The target is a bacterial EVE domain-containing protein.

Target sequence: MNQIWLFKTEPDSFSLQDLQRASGQTTGWDGVRNFQARNRLRDEIQQGDRVLIYHSSCAQPAIVGEAEVVSAPYPDPSQFDHQHAGHDPRSQPDEPRWYQVDVRFLNAFANPLTLSAIKQHPEFADMELVIRPRLSIQKISDRQYQQILQLCTPQPAPA

Starting minibinder: MSLDEKPRASSEDSPDRSIERRVRRAREEGRNSPEDVREVVEEVAEELKREYEGESEEMKRATVESIEYILRRAGGFSEEIIEAVREVWER

Modelled complex:
């Protein structure tokens, strides 16, 4: 299995539904301005890796769906744009500081897994969402991924 | 609106946005004294230090320098408060 990541987005800026409606259901994941997250994008993430989309800074923070990494890492163009909020005057075109990858929509979960539910599960105590709560590009283990999928799948109706 | 005008990634982990937002929120809650602002800056610096604990010394230094740069650019922070970030990271 390819690696599994969790990408945080603020849904008022860009939601899972915006990704689903995007051209080719694909977007460049721009705006990372943390060196730990940047190093993961530049050095660890590979095309084909799975991404859990997490909605943050909203009424009900939750893992809401899935996407797939569909490009190699490349410089985030907003770092060079004086008119963009992501502008970084210290970035040089021959030494870019910030990177992005492209992701493509795969699935919206019928049962999003809320942050509050994650915190109530002791099996997630070592999850980066719990121990590194602000990091916007996080690793997910295979075990955690399977448990997340089980929780996000609709329960069978009672017999 | 163009999708390229809004970042996809959350800004929660951006050091510049973290400290500035936390200080602004503290001021809105009535924590306006220089001592209050220093405490908030030190709290965020301690949190960021813990998040970077396993990283190289080069990356830690670059992060501190970025925080100091951004606080100077934002204005409203004394040099004593900006230097407190480095002091937290060096102990």
């Amino acid at each position: 299995m390819n690696q599994i990541w969790l990408f945080k987005t603020e849904p008022d800026s860009f939601s899972l539904q915006d990704l689903q409606r995007a051209s080719g259901q694909t977007t460049g994941w721009d705006g990372v301005r943390n060196f730990q997250a940047r190093n993961r994008l530049r050095d660890e993430i590979q095309q084909g890796d799975r991404v859990l989309i997490y909605h943050s800074s909203c009424a009900q923070p939750a893992i809401v769906g899935e996407a797939e990494v569909v490009s190699a890492p490349y410089p985030d163009p907003s770092q060079f744009d004086h008119q963009h909020a992501g502008h970084d005057p210290r970035s040089q075109p021959d030494e870019p500081r910030w990177y992005q990858v492209d992701v493509r929509f795969l699935n919206a979960f019928a049962n999003p897994l809320t942050l509050s539910a994650i915190k109530q599960h002791p099996e997630f105590a070592d999850m980066e969402l719990v121990i590194r709560p602000r990091l916007s590009i996080q690793k997910i283990s295979d075990r955690q991924y399977q448990q997340i999928l089980q929780l996000c799948t609709p329960q069978p109706a009672p017999a | 609106m163009s999708l390229d005008e809004k970042p996809r990634a959350s800004s929660e982990d951006s050091p510049d946005r973290s400290i500035e937002r936390r200080v602004r929120r503290a001021r809105e809650e009535g924590r306006n004294s220089p001592e209050d602002v220093r405490e908030v800056v030190e709290e965020v610096a301690e949190e960021l230090k813990r998040e970077y604990e396993g990283e190289s010394e080069e990356m830690k230094r670059a992060t501190v320098e970025s925080i100091e740069y951004i606080l100077r650019r934002a204005g409203g922070f004394s040099e004593e408060i900006i230097e407190a970030v480095r002091e937290v990271w060096e102990r």

Every structure and every change in binding described here comes from prediction, not from measurement.

The first mutant changes the binder's alanine 9 to isoleucine and leucine 48 to lysine, and is predicted to diminish binding. Ala9, in a loop, pairs its backbone with target Asp30 and rests against Gly31 and Val32, while Leu48 in helix 2 only grazes target Arg134. The mutant cannot be placed reliably on the target, so its contacts offer no explanation. The starting design remains the parent sequence.

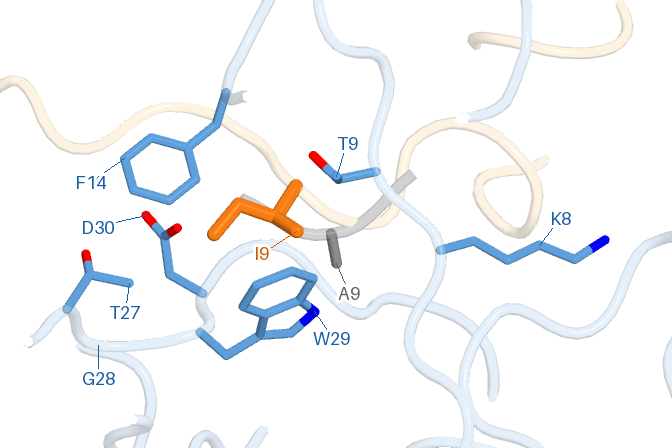
Alanine 9 to isoleucine, with the old side chain in gray, the new one in orange and target residues, including Trp29 and Asp30, in blue. Here and below, any dashes link polar atoms that lie close in one sampled model; the description keeps to bonds found in a majority of the models.

Changing serine 18 to phenylalanine and serine 66 to tyrosine greatly boosts predicted binding. In helix 1, Phe18 lies against target Arg134, which the serine hardly reached. In helix 3, Tyr66 trades the serine's hydrogen bond to target Arg90 for packing against Arg33 and Asp88, and binder Glu65 gains a salt bridge to that same Arg90. The two rings probably cover surface that the small serines left open, though their shares cannot be separated. Both join the parent sequence.

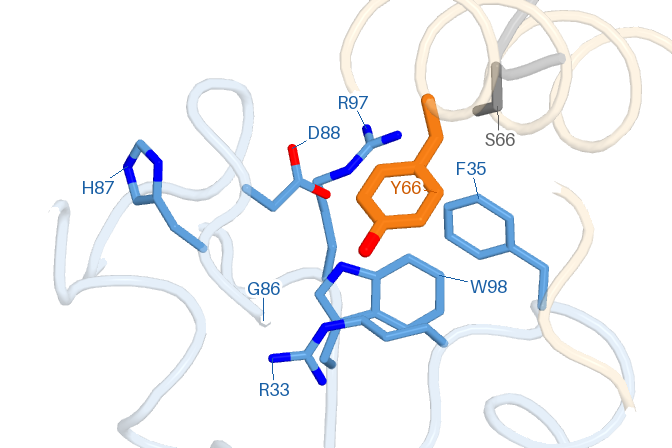
Serine 66 to tyrosine, near target Arg33, His87 and Asp88.

Serine 11 to glutamine with isoleucine 70 to leucine leaves predicted binding about the same. Gln11 keeps the loop's backbone hydrogen bond to target Glu10, but its side chain now bonds to the backbone of target Gly31, perhaps an even trade. Leu70 in helix 3 loses only a faint contact with target His87. Neither is kept.

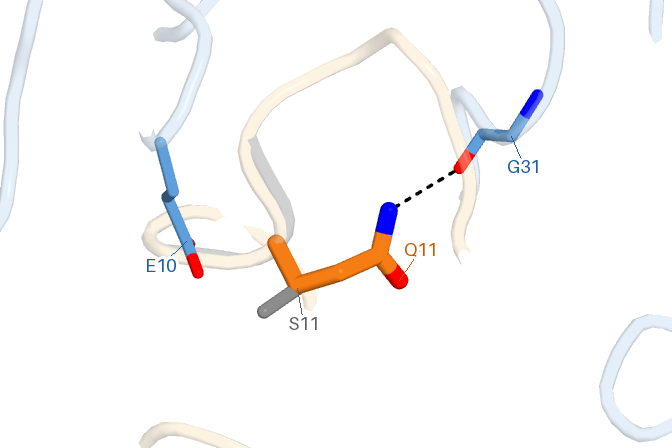
Serine 11 to glutamine, with target Glu10 and Gly31.

A mutant combining serine 14 to glutamate and glutamate 65 to lysine is predicted to diminish binding sharply. Glu14 in the loop makes fuller contact with target Arg33 than the serine did, but Lys65 replaces the salt bridge to target Arg90 with two neighboring positive charges. That repulsion is the likelier cause.

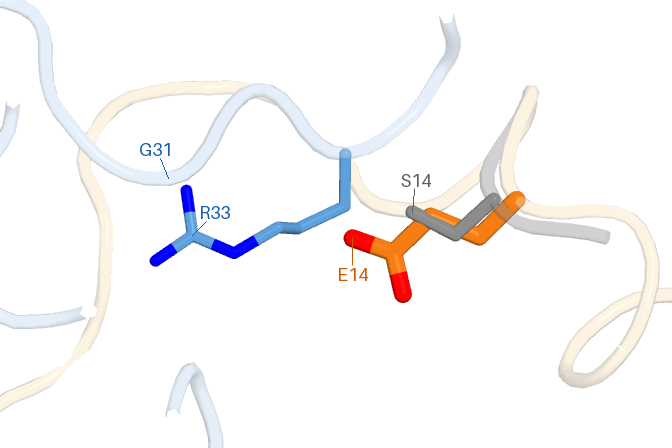
Serine 14 to glutamate, beside target Gly31 and Arg33.

With arginine 8 to isoleucine and serine 11 to glutamine, predicted binding is essentially unchanged. Binder Arg8 lies against target Phe14 and Trp29 and hydrogen bonds to Thr9, Thr27 and Asp30. Ile8 merely brushes target Phe14 and Asp30, and Gln11 scarcely reaches target Glu10. New links from binder Glu12 to target Ser56 and from binder Arg17 to target Glu10 may compensate. The parent sequence stands.

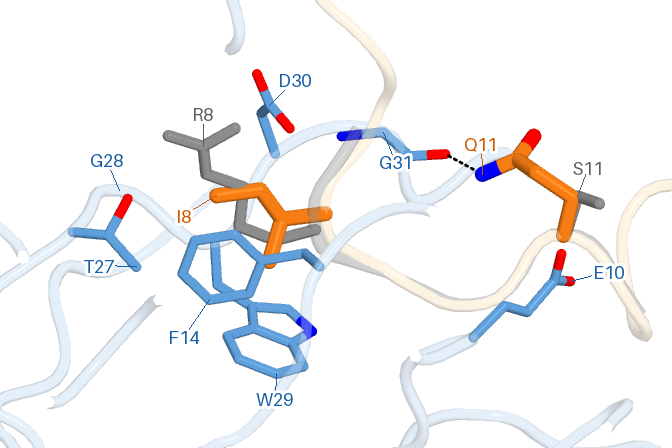
Arginine 8 to isoleucine and serine 11 to glutamine, with target Glu10, Phe14, Trp29 and Asp30.

On its own, aspartate 13 to glutamine diminishes predicted binding. Asp13 in the loop nestles among target Asn34, Leu135 and Ser136, hydrogen bonding to Asn34 and to both the backbone and side chain of Ser136. Gln13 touches target Arg134 and Ser136 but makes none of these bonds, suggesting that the site suits a short carboxylate better than a longer amide.

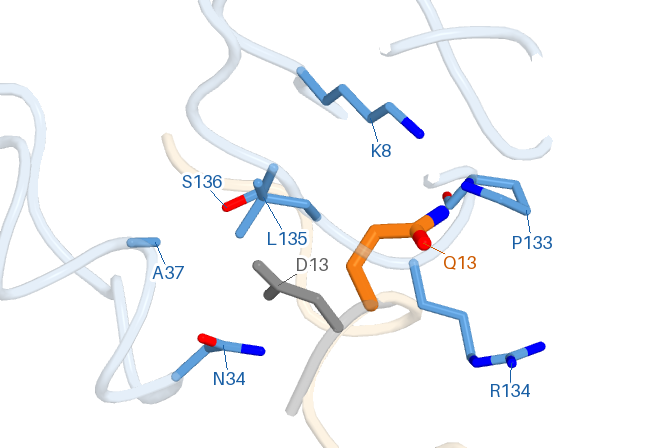
Aspartate 13 to glutamine, among target Asn34, Arg134, Leu135 and Ser136.

Valine 37 to isoleucine with alanine 62 to aspartate is predicted to boost binding. Position 37 in helix 2 has no lasting target contact in either form. Asp62 in helix 3 keeps the alanine's contact with target Phe35 and adds a salt bridge to Arg97, the most plausible source of the gain. Both mutations enter the parent sequence.

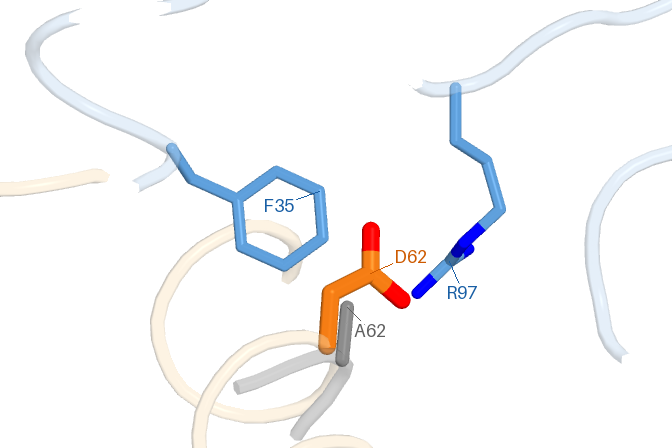
Alanine 62 to aspartate, with target Phe35 and Arg97.

Changing alanine 9 to valine and serine 10 to glutamine makes little difference to predicted binding. Ser10 pairs backbones with target Lys8 and hydrogen bonds to Glu10 and Ser56, whereas Gln10 turns to target Ser13. Val9 moves from target Gly31 and Val32 to Phe14 and Trp29. The loop appears to shift, and new contacts from binder Glu5 and Pro7 may offset the losses. Neither mutation is carried forward.

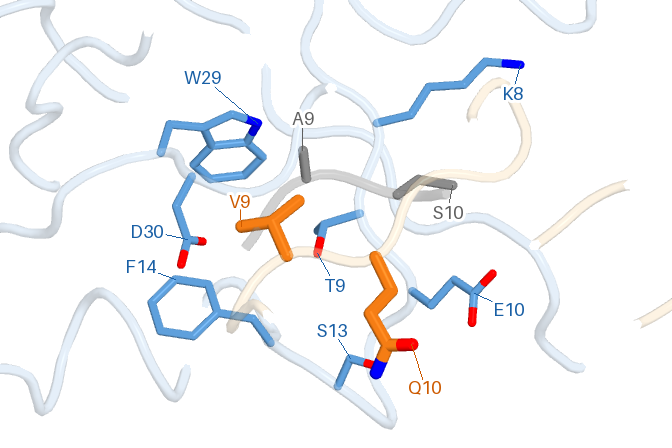
Alanine 9 to valine and serine 10 to glutamine, near target Lys8, Ser13, Phe14 and Trp29.

When serine 14 to alanine accompanies tyrosine 66 to alanine, predicted binding is greatly diminished. Position 14 keeps its marginal contacts, but Ala66 loses the ring's packing against target Arg33, Asp88 and Trp98. Binder Asp62 also loses its salt bridge, and binder Tyr69 its hydrogen bond to target His87. Tyr66 therefore seems to anchor this part of helix 3.

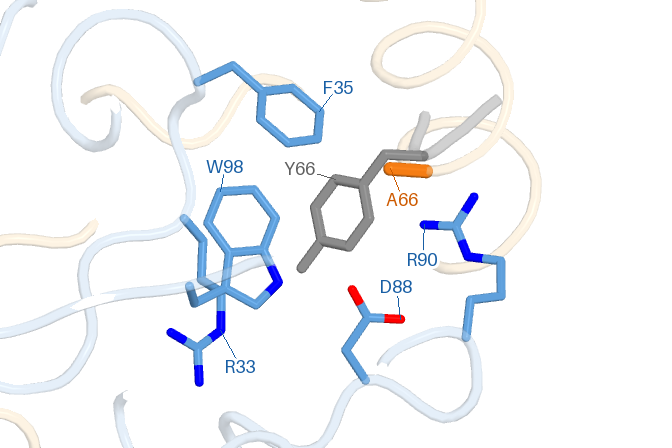
Tyrosine 66 to alanine, with target Arg33, Asp88, Arg90 and Trp98.

Glutamate 12 to histidine with glutamate 65 to aspartate is expected to diminish binding. Asp65 still forms the salt bridge to target Arg90. His12, however, gives up the loop's salt bridge to target Lys8 and its backbone hydrogen bond to Arg134, and only skims Gly31, so position 12 is the stronger suspect.

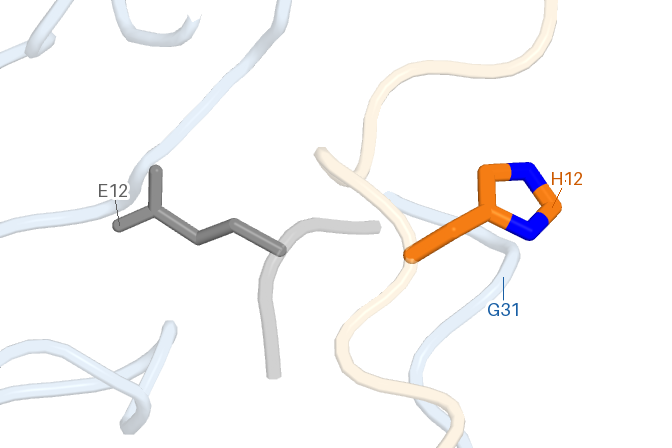
Glutamate 12 to histidine, near target Gly31, with the old binder overlaid on the new pose.

Predicted binding holds steady after glutamate 35 to arginine and glutamate 42 to arginine. Neither helix 2 position engages the target consistently before or after, which probably explains why two charge reversals matter so little. The parent sequence is retained.

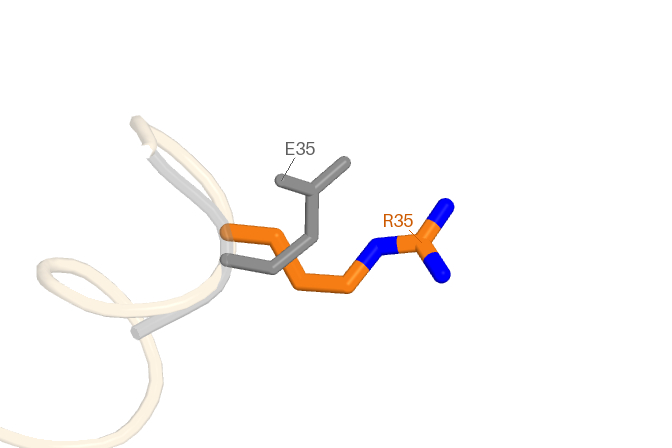
Glutamate 35 to arginine, with no target residue near enough to draw.

Serine 10 to histidine plus phenylalanine 18 to tryptophan diminishes computed binding. Trp18 still rests on target Arg134. His10 abandons the serine's bonds to target Lys8, Glu10 and Ser56, instead bonding to Thr9 and leaning on Phe14 and Trp29, while binder Arg8 loses its bonds to target Thr9 and Thr27. This loop arrangement may be poorer than the one seen with Gln10, though the larger ring at position 18 could contribute.

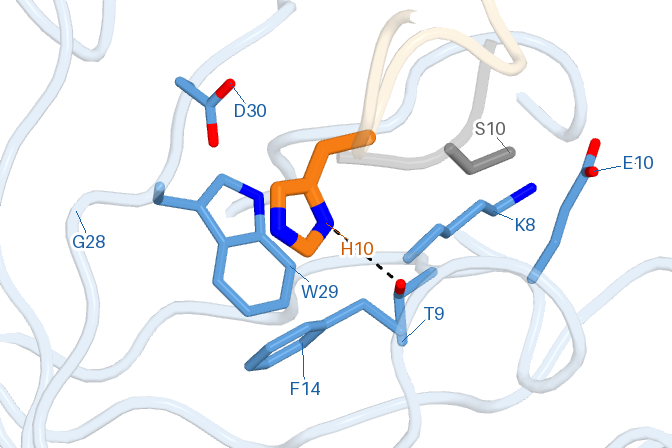
Serine 10 to histidine, among target Lys8, Thr9, Phe14 and Trp29.

Together, glutamate 12 to threonine and glutamate 55 to tryptophan are predicted to diminish binding severely. Thr12 bonds to the backbone of target Arg134 but has no charge to pair with Lys8. Trp55, in the loop between helices 2 and 3, spreads over target Asn34, Phe35 and Gln36 without the glutamate's hydrogen bond to Gln36. Binder Glu51 and Tyr52 lose contacts with that glutamine too, so either site could be responsible.

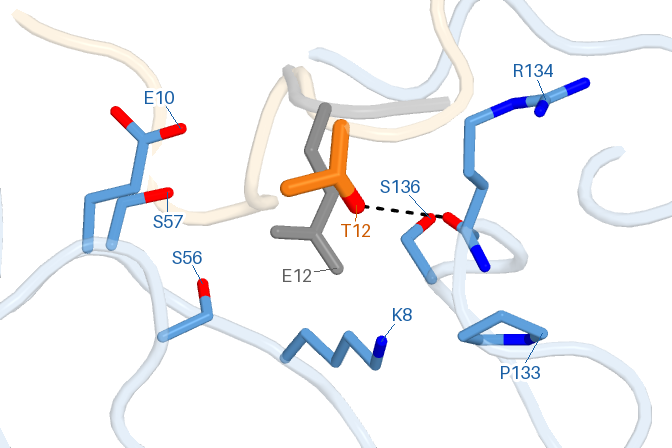
Glutamate 12 to threonine, with target Lys8, Ser57 and Arg134.

Pairing serine 11 to aspartate with glutamate 55 to alanine strongly diminishes predicted binding. Asp11 puts a negative charge beside target Glu10, where the serine made hydrogen bonds, and binder Ser10 loses its hold on Glu10 as well. Ala55 no longer reaches target Gln36. Repulsion and lost hydrogen bonds probably both count.

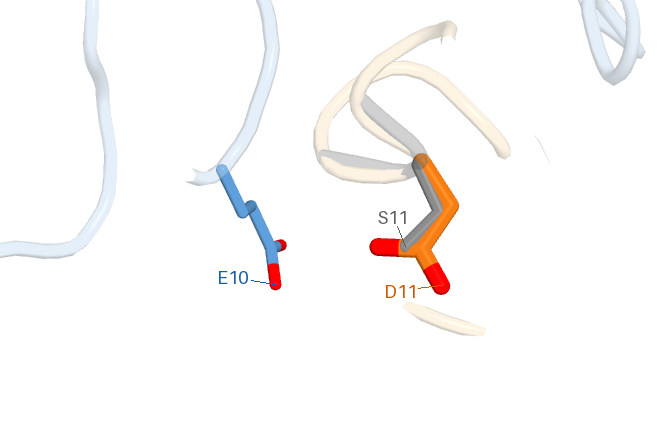
Serine 11 to aspartate, beside target Glu10.

In the mutant with aspartate 4 to glutamate and glutamate 55 to asparagine, modelled binding is diminished. Loop position 4 makes no stable target contact either way. The shorter Asn55 loses the hydrogen bond to target Gln36, and binder Met59 slips off that residue too, suggesting that the glutamate's reach matters.

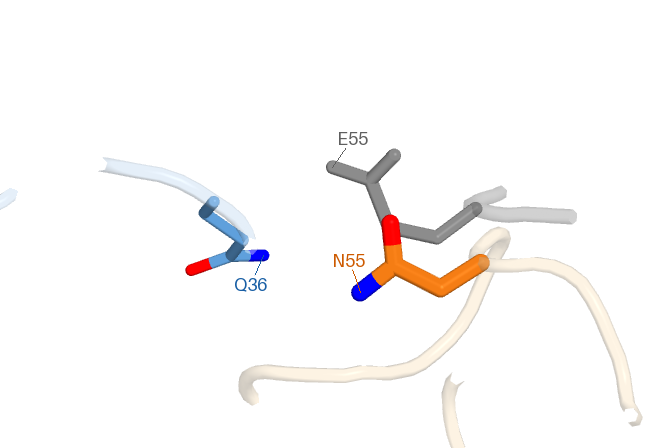
Glutamate 55 to asparagine, beside target Gln36.

Arginine 8 to leucine with glutamate 12 to aspartate is predicted to diminish binding. Leu8 leaves target Phe14 and Trp29 for Gly31 and His84 as the loop rearranges. Asp12 keeps its charge yet loses the salt bridge to target Lys8. Since isoleucine was tolerated at position 8, the shortened acid is a reasonable, though unproven, explanation.

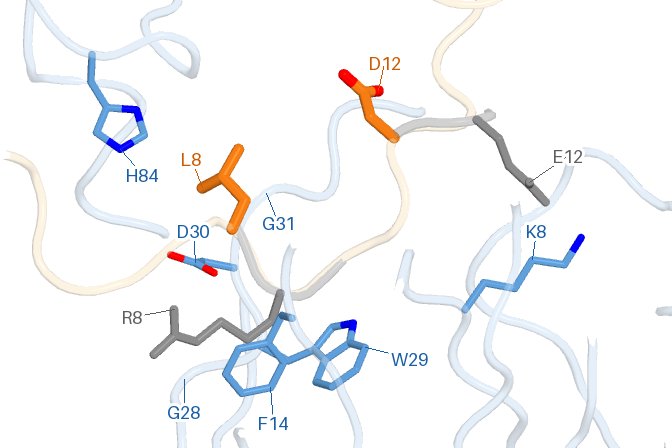
Arginine 8 to leucine and glutamate 12 to aspartate, with target Lys8, Phe14, Gly31 and His84.

The single mutation glutamate 20 to isoleucine gives a large boost in predicted binding. This helix 1 position has no persistent target contact in either form. Elsewhere, binder Tyr66 gains a hydrogen bond to the backbone of target His87, and binder Tyr69 settles against the same histidine. An indirect effect on the helices is possible, but the contacts do not show how the gain arises. Ile20 joins the parent sequence.

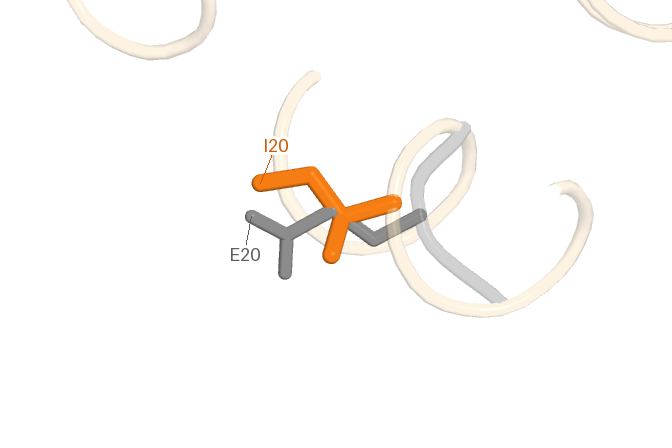
Glutamate 20 to isoleucine, with no target residue close enough to show.

The best design overall carries Phe18, Ile20, Ile37, Asp62 and Tyr66. It is predicted to bind far better than the starting design, with a confidently modelled interface.

Final sequence: MSLDEKPRASSEDSPDRFIIRRVRRAREEGRNSPEDIREVVEEVAEELKREYEGESEEMKRDTVEYIEYILRRAGGFSEEIIEAVREVWER

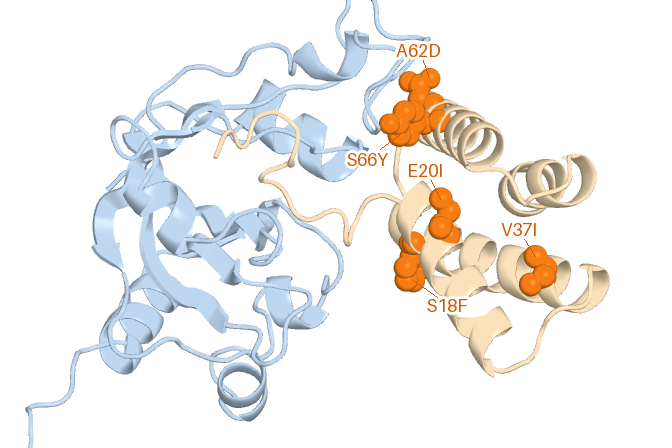
The final complex, with the target in pale blue, the binder in pale orange and side chains that differ from the start as orange spheres.

The predictions favor a binder whose loop at positions 8 to 13 hydrogen bonds along the target's backbone, with a full-length glutamate at 12 for target Lys8 and a short aspartate at 13 for target Ser136. Positions 8 to 11 tolerate some substitutions, though none tried brings a gain. Glutamate at 55 is favored for target Gln36, and phenylalanine at 18 for target Arg134. Helix 3 does best with tyrosine at 66 against target Arg33 and Asp88, and acids at 62 and 65 facing target Arg97 and Arg90. Away from the interface, isoleucine is preferred to glutamate at 20.

The predictions disfavor like charges beside target Glu10 or Arg90, removing the ring at 66, and replacing binder Glu12, Asp13 or Glu55. Most of these preferences are inferred from paired mutations, and only those at 13 and 20 are tested alone.